# Stepwise changes to a nanobody against pyruvate ferredoxin oxidoreductase

The target is pyruvate ferredoxin oxidoreductase from a Rhodospirillaceae bacterium.

Target sequence: MELTEVRFAGSGGQGLILSARMLFRALSIEGKTAARSQGYEPTSRGGFCFSDVVAGQGDLDYPLSTSLDYLLALDQVGVAPSQHLLKKGALVIADGRLTPEPPTKNVDLYRAPLTDQAIAIGSIRVANIIGLGLMCGLGGICAKEALAKAIASETPKNFLELNLEALDVGFATVDELKAA

Starting nanobody, numbered sequentially along the chain: QVQLVESGGGSVQAGGSLRLSCAASGQTLSLKIMGWFRQAPGKEREGVAALKILPRRTYYADSVKGRFTVSLDNAKNTVYLQMNSLKPEDTALYYCAAADPGFGDFLSPSSYSYWGQGTQVTVSA

Computed backbone of the complex, before any changes:
């Protein structure tokens, strides 16, 4: 059975667990089998935090990520702990502001201004959703429509419009990065 | 919408080689996977080889591993199937396929949204 392994990595408070839950639900809406795991450094609130989604066809045990196909790095603290797990040719998306030194060796790296884009549309807190949209738009993990439904199910009503705008920004960034 | 045009089919003796090409046009920036399928008379269409574009990965049916190689020229939006050590059992109509979603069983026809018209490969004993 072939697995697709996705990591959302950064610091606490960046919505890494929420983004992974949104992806997990989108995959479920599409009838895919997936599992989630997460962790953090216990020594500080601002330390390394991650959330992983492992997806495949058929039955899954609850595997820990052992070889990543996708990494969303929202903060530099997420790079070093994740770097040794990256497959050759993995898709890496790194925030231009908060992840200044992303992995570069044997990966397909996309630097994007996720934090700046999130601020521009109204809240730094949606950089994770912009990143989720960009990652899925580049790699085709799941459809935008399934992500929108997952966001709606995971988001209080008063934040839904902003979260959906963030998803749109992420998908729109695909064309900009591929054209450059 | 995406259009796919195969070329490179023909007749060859067993042990020979052929290279198929599939040129993609239209909204190709949205594509995430491209694959090769084949259908012999009276049989179901089966997956031969596939390429996920990002992250880059290749997939092969067991019957062709070590003999066939799939590759992509991004600049030309063209996927290739290099077929070496051909056998009479490889005789079939070969189809190029592509899809926007980049997840699933890439050797299954159900994972693909766009299809070419096919190019005939005939391998004589």
């Amino acid at each position: 059975m072939e697995l697709t392994e996705v990591r959302f990595a950064g610091s606490g408070g960046q919505g890494l667990i929420l983004s992974a839950r949104m992806l997990f639900r989108a995959l479920s809406i599409e009838g895919k089998t997936a599992a989630r795991s997460q962790g953090y450094e216990p020594t500080s609130r601002g330390g390394f935090c991650f959330s992983d989604v492992v997806a495949g066809q058929g039955d899954l045990d609850y595997p820990l990520s052992t070889s990543l196909d996708y990494l969303l790095a929202l903060d530099q603290v997420g790079v070093a702990p994740s770097q040794h797990l990256l497959k050759k040719g993995a898709l890496v998306i790194a925030d231009g502001r908060l992840t200044p030194e992303p992995p570069t060796k044997n990966v397909d790296l996309y630097r994007a201004p996720l934090t700046d884009q999130a601020i521009a549309i109204g809240s730094i807190r949606v950089a994770n959703i912009i990143g989720l949209g960009l990652m899925c738009g580049l790699g085709g993990i799941c459809a935008k429509e399934a992500l929108a439904k997952a966001i709606a199910s995971e988001t209080p009503k008063n934040f839904l419009e902003l979260n959906l705008e963030a998803l749109d920004v992420g998908f729109a960034t695909v064309d900009e990065l591929k054209a450059a | 919408q995406v259009q796919l045009v195969e070329s490179g089919g023909g007749s060859v003796q067993a042990g020979g080689s052929l290279r198929l090409s599939c040129a993609a046009s239209g909204q190709t920036l949205s594509l995430k996977i491209m694959g090769w399928f084949r259908q012999a008379p009276g049989k179901e269409r089966e997956g031969v080889a596939a390429l996920k574009i990002l992250p880059r990965r290749t997939y092969y049916a067991d019957s062709v591993k070590g003999r066939f190689t799939v590759s992509l020229d991004n600049a030309k939006n063209t996927v290739y199937l290099q077929m070496n050590s051909l056998k009479p059992e490889d005789t079939a109509l070969y189809y190029c396929a592509a899809a926007d979603p980049g997840f699933g069983d890439f050797l299954s026809p159900s994972s693909y949204s766009y299809w070419g018209q096919g190019t005939q490969v005939t391998v004589s004993a």

All structures and outcomes described here are computed predictions, and none has been checked by experiment.

## 1. L54F

With L54F in the binder's CDR2, predicted affinity decreases relative to the starting design. Neither the leucine nor the phenylalanine version can be placed reliably on the target, so no contacts explain why the aromatic ring does worse. The starting design remains the best design so far.

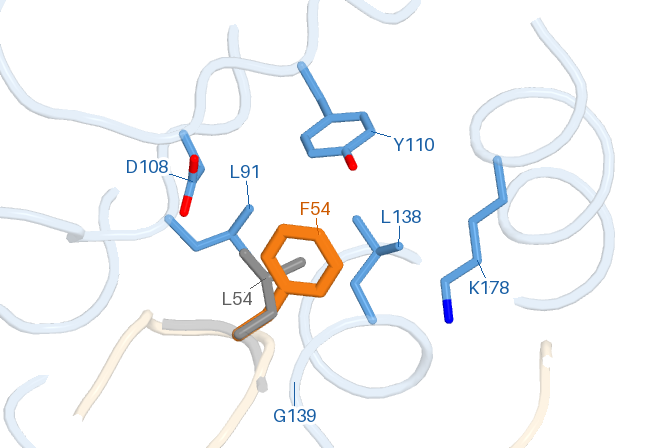
Binder change L54F with target L91, D108, Y110 and L138, showing the old side chain in gray, the new one in orange and target residues in blue. In every panel, a dashed line is a polar contact in that particular model; some don't hold up in repeat predictions, and the text doesn't count them.

## 2. D105S

D105S in CDR3 leaves the score essentially unchanged. Serine removes a negative charge while keeping the position small and polar, but the binding mode is uncertain with either residue. The change is not kept.

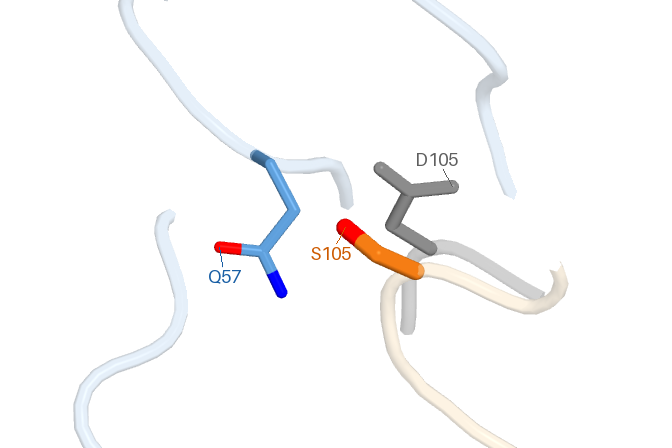
Binder change D105S, shown with target Q57.

## 3. K52N

The candidate carrying K52N in CDR2 is inferior by the score. A long, positively charged side chain gives way to a short, neutral amide. Neither design has a dependable pose, so the loss cannot be traced to a contact.

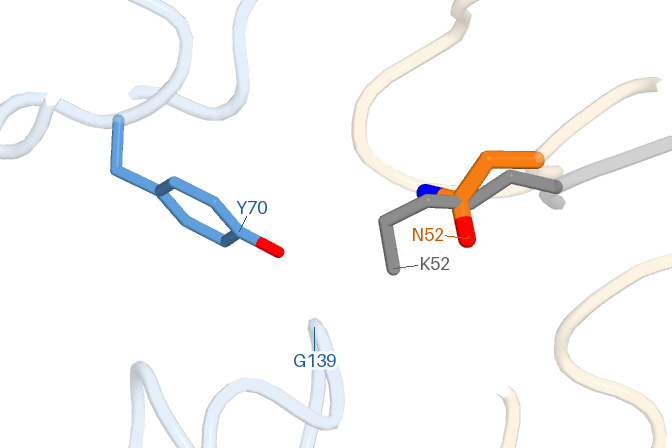
Binder change K52N, shown with target Y70 and G139.

## 4. L29P, L54Y and D105Y

When L29P in CDR1, L54Y in CDR2 and D105Y in CDR3 are combined, predicted affinity decreases. Proline restricts the backbone and the tyrosines add aromatic bulk, yet the binder still finds no well-defined position. The individual effects cannot be separated, and all three changes are dropped.

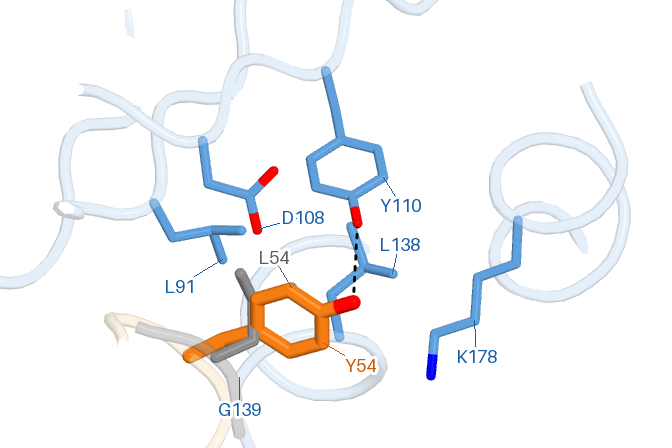
Binder change L54Y, shown with target L91, D108, Y110 and L138.

## 5. K32L, P55Y and G104H

This candidate combines the binder changes K32L in CDR1, P55Y in CDR2 and G104H in CDR3, and is inferior by the score. The set removes a charge and replaces both a rigid proline and a flexible glycine with larger residues. Placement remains uncertain, leaving no structural account of the result.

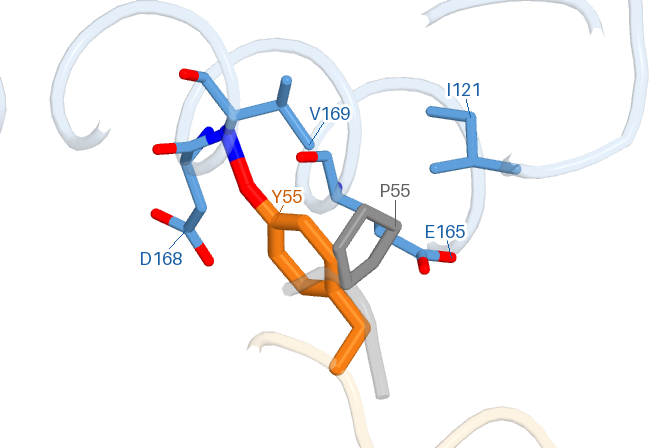
Binder change P55Y in an overlay of the two designs, with target I121, E165, D168 and V169.

## 6. L29G, R56S and D105N

With L29G in CDR1, R56S in CDR2 and D105N in CDR3, predicted affinity stays about the same. Unlike the starting design, this candidate has contacts that can be described. The backbone of binder G29 hydrogen-bonds to target K178, binder S56 forms a backbone-to-backbone hydrogen bond with target G89, and binder N105 only grazes target Q57.

Neither hydrogen bond uses a new side chain, which may help explain why the substitutions bring no clear advantage. The starting design is still the best design so far.

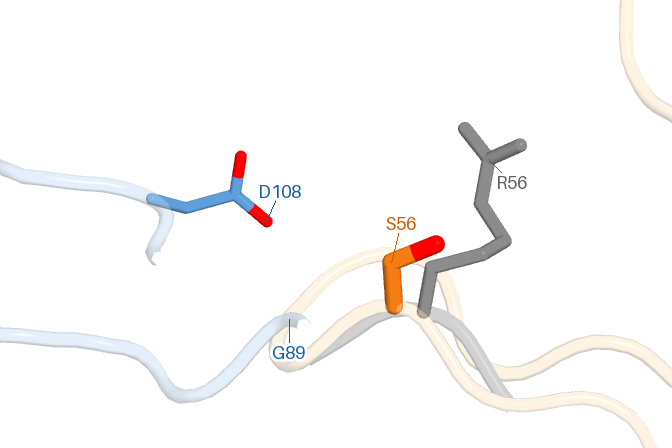
Binder change R56S, shown with target G89 and D108.

## 7. P55E

P55E in CDR2 decreases predicted affinity. Glutamate introduces a negative charge and releases the backbone constraint of the proline ring. Without a reliable complex before or after, the contacts cannot show whether either difference is responsible.

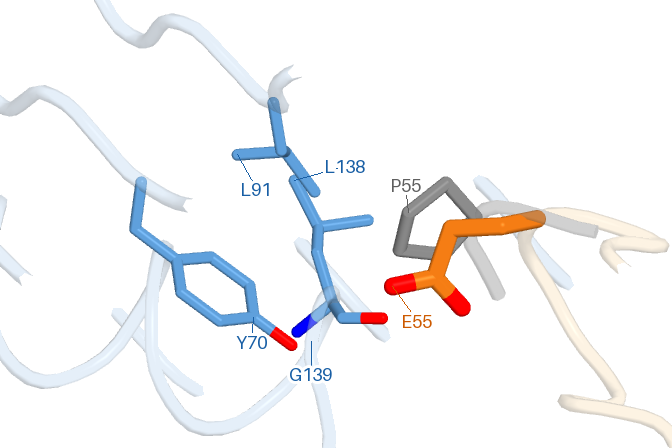
Binder change P55E in an overlay of the two designs, with target Y70, L91, L138 and G139.

## 8. P55Y

On its own, P55Y gives a candidate that is inferior by the score. The binding mode is again unresolved. Since an acidic and an aromatic replacement both do worse, the compact shape or rigidity of proline may matter at this point in CDR2.

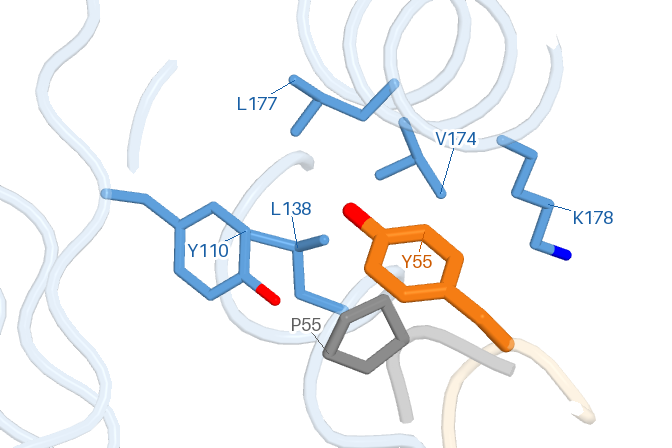
Binder change P55Y in an overlay of the two designs, with target Y110, L138, V174, L177 and K178.

## 9. P101R

With P101R in CDR3, the modelled interface improves. Whereas the proline version has no settled position, this candidate docks with binder R101 forming a salt bridge to E30, in a target helix.

Arginine carries its positive charge at the end of a long side chain, well suited to reaching a surface carboxylate. That pairing plausibly helps orient the binder, although removing proline may also let CDR3 adopt a more suitable shape. P101R is carried forward in the new best design so far.

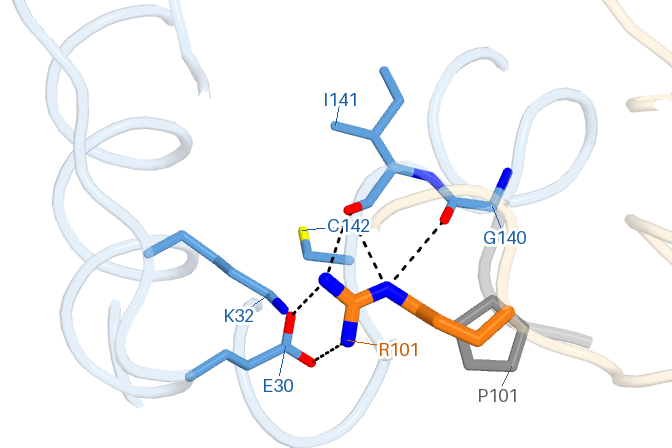
Binder change P101R, shown with target E30, K32, G140, I141 and C142.

## 10. P55M

Adding P55M causes predicted affinity to decrease sharply. In the best design so far, binder P55 rests against target Y70 and A90, whereas the methionine version can no longer be placed with confidence.

Methionine is also nonpolar, so hydrophobicity alone appears insufficient. As with glutamate and tyrosine, a larger side chain may fit poorly, or the loop may need the constraint of proline. P55 is retained.

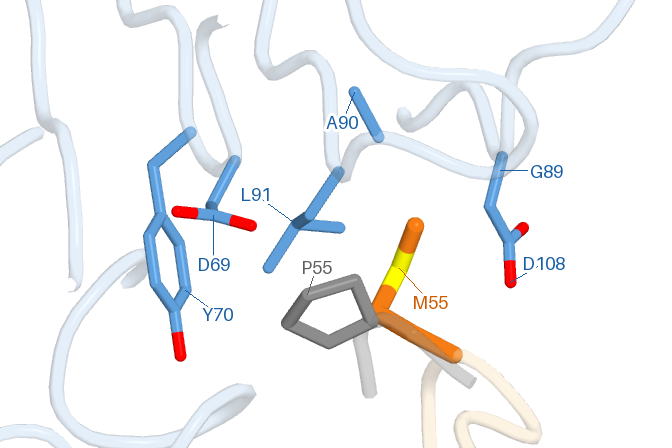
Binder change P55M in an overlay of the two designs, with target D69, Y70, A90 and L91.

## 11. R57D, R101Y and F103D

R57D in CDR2 is combined with R101Y and F103D in CDR3, and the modelled interface deteriorates severely. Beforehand, binder R57 forms a salt bridge with target D69, hydrogen-bonds to the backbone of target K88 and lies against the like-charged target K87. Binder R101 pairs with target E30, and binder F103 contacts target T4, K32, A55 and G56. Afterwards, no reliable pose remains.

The changes remove positive partners for target carboxylates and put a charge where a nonpolar ring was packed. Any of these could be costly, but their shares are not isolated. None is kept.

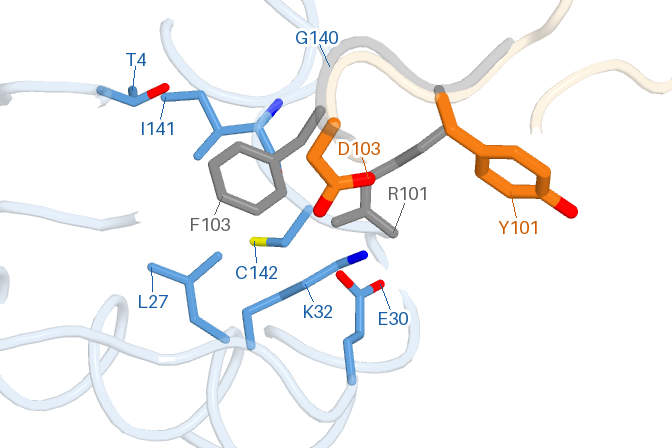
Binder changes F103D and R101Y in an overlay of the two designs, with target T4, L27, E30, K32 and I141.

## 12. G104Y

G104Y in CDR3 produces a large increase in predicted affinity. Binder G104 makes no persistent contact, whereas Y104 lies against target K32, A55 and G56 and hydrogen-bonds to the backbone of target T33. Tyrosine probably suits this site because it offers both a broad packing surface and a hydroxyl group able to pair with exposed backbone.

The surrounding contacts also shift. Binder F103 gives up target K32 and G56 but gains a hydrogen bond from its backbone to target T4. Binder P55 now reaches target L91 and binder R101 meets target G140, while binder Y59 loses its hydrogen bond to target E2. The gain may therefore reflect better overall seating as well as the new ring. The best design so far now carries P101R and G104Y.

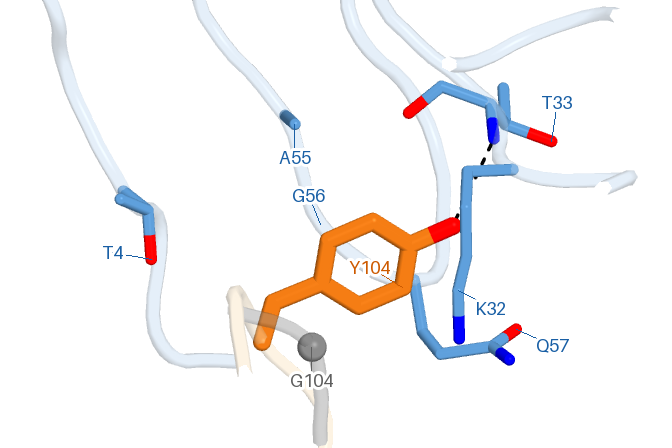
Binder change G104Y in an overlay of the two designs, with target K32, T33, A55, G56 and Q57.

## 13. K52Q, Y59F and F103I

The candidate with K52Q and Y59F in CDR2 and F103I in CDR3 is superior by the score. Binder Q52 preserves the hydrogen bond that lysine makes to target Y70, but not the one to the backbone of target G139. Binder F59 lies against target E2 as tyrosine does, suggesting that the hydroxyl is dispensable.

Binder I103 keeps the backbone hydrogen bond to target T4 and the packing against T4 and I141. It also touches target K32, while the phenylalanine's contacts with target V6, L27, A55 and Y70 disappear. Elsewhere, binder R56 gains a backbone-to-backbone hydrogen bond with target G89. Binder R57 exchanges its packing against target K87 and its bond to the K88 backbone for hydrogen bonds to target T4 and the L3 backbone.

The smaller side chains may let the loops settle into better hydrogen-bonding positions, but no single change can be credited. All three are carried forward.

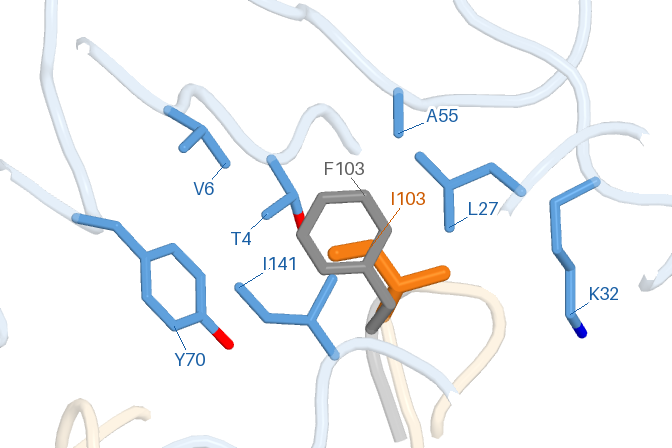
Binder change F103I, shown with target T4, V6, L27, K32, A55, Y70 and I141.

## 14. P55M

When P55M is introduced into this updated background, the modelled interface deteriorates greatly. Binder P55 nestles among target D69, Y70, A90 and L91, and with methionine the binding mode becomes uncertain. The agreement with candidate 10 strengthens the inference that this site prefers a compact, rigid residue. The change is discarded.

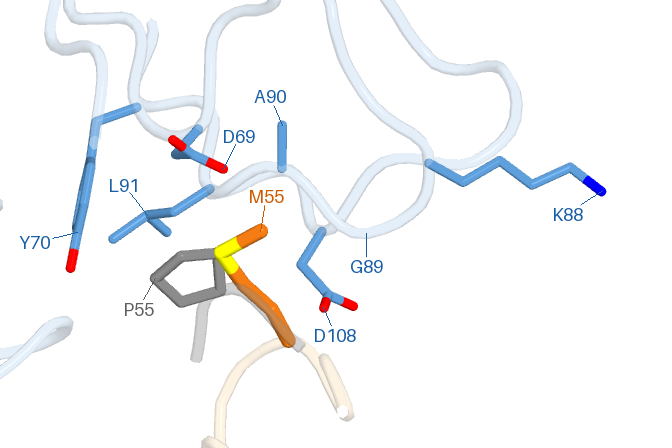
Binder change P55M in an overlay of the two designs, with target D69, Y70, K88, A90 and L91.

## 15. R57Y

R57Y in CDR2 makes the candidate far inferior by the score. Binder R57 packs and forms a salt bridge with target D69, and hydrogen-bonds to target T4 and the L3 backbone. With tyrosine, no dependable complex is predicted.

Tyrosine cannot reproduce the charge or the multiple hydrogen-bond donors of a guanidinium group, whose benefits seem to outweigh any repulsion from nearby target K87. This reading also fits candidate 11, although R57D is not isolated there. R57 is retained.

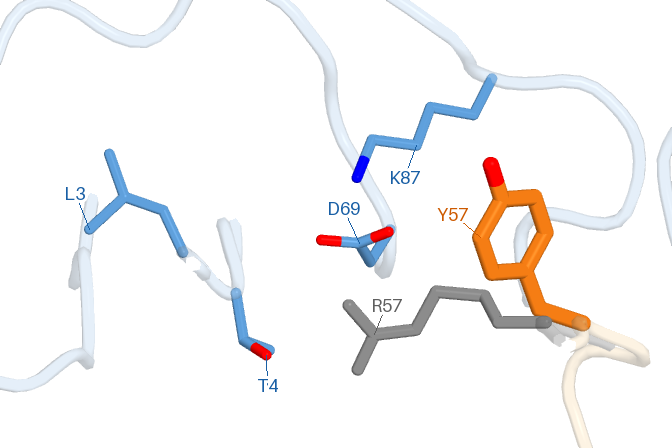
Binder change R57Y in an overlay of the two designs, with target L3, T4, D69 and K87.

## Final design and target preferences

The best design overall is candidate 13, which carries K52Q, Y59F, P101R, F103I and G104Y. It has a confidently modelled interface and far higher predicted affinity than the starting design.

Final sequence: QVQLVESGGGSVQAGGSLRLSCAASGQTLSLKIMGWFRQAPGKEREGVAALQILPRRTFYADSVKGRFTVSLDNAKNTVYLQMNSLKPEDTALYYCAAADRGIYDFLSPSSYSYWGQGTQVTVSA

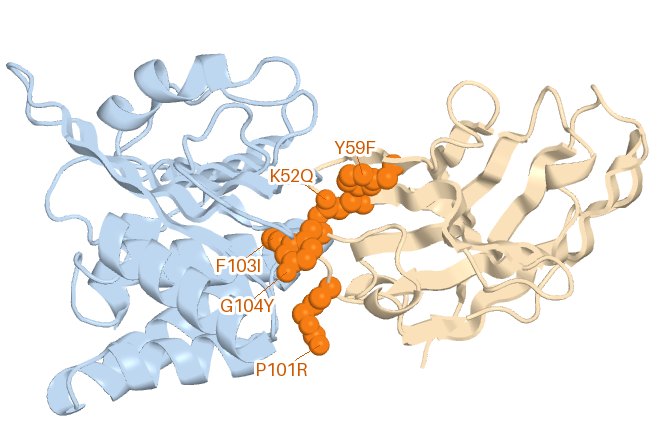
The whole final complex, with the target in pale blue, the binder in pale orange and side chains that differ from the start as orange spheres.

In CDR3, the predictions favor tyrosine at 104, which covers target K32, A55, G56 and Q57 and hydrogen-bonds to T33. They also favor arginine over proline at 101. Its salt bridge to target E30 is absent from the final model, where it lies against target G140, C142 and A143, so charge may be only part of its value. Binder G102 and I103 add backbone hydrogen bonds to target G140 and T4, respectively.

In CDR2, the predictions favor a compact proline at 55 against target Y70, A90 and L91, and a positively charged hydrogen-bond donor, arginine, at 57 beside target D69 and T4. Binder L54 sits on a largely nonpolar patch that includes target L91, Y110 and L138. The binder's polar Q52 and nonpolar F59, together with I103 in CDR3, are supported only as a group.

The predictions weigh most strongly against a larger residue at binder position 55 and the loss of arginine at 57. Phenylalanine at 54 and asparagine at 52 are also disfavored, though only in designs of uncertain placement, while aspartates at 57 and 103 fare poorly as part of a combined change.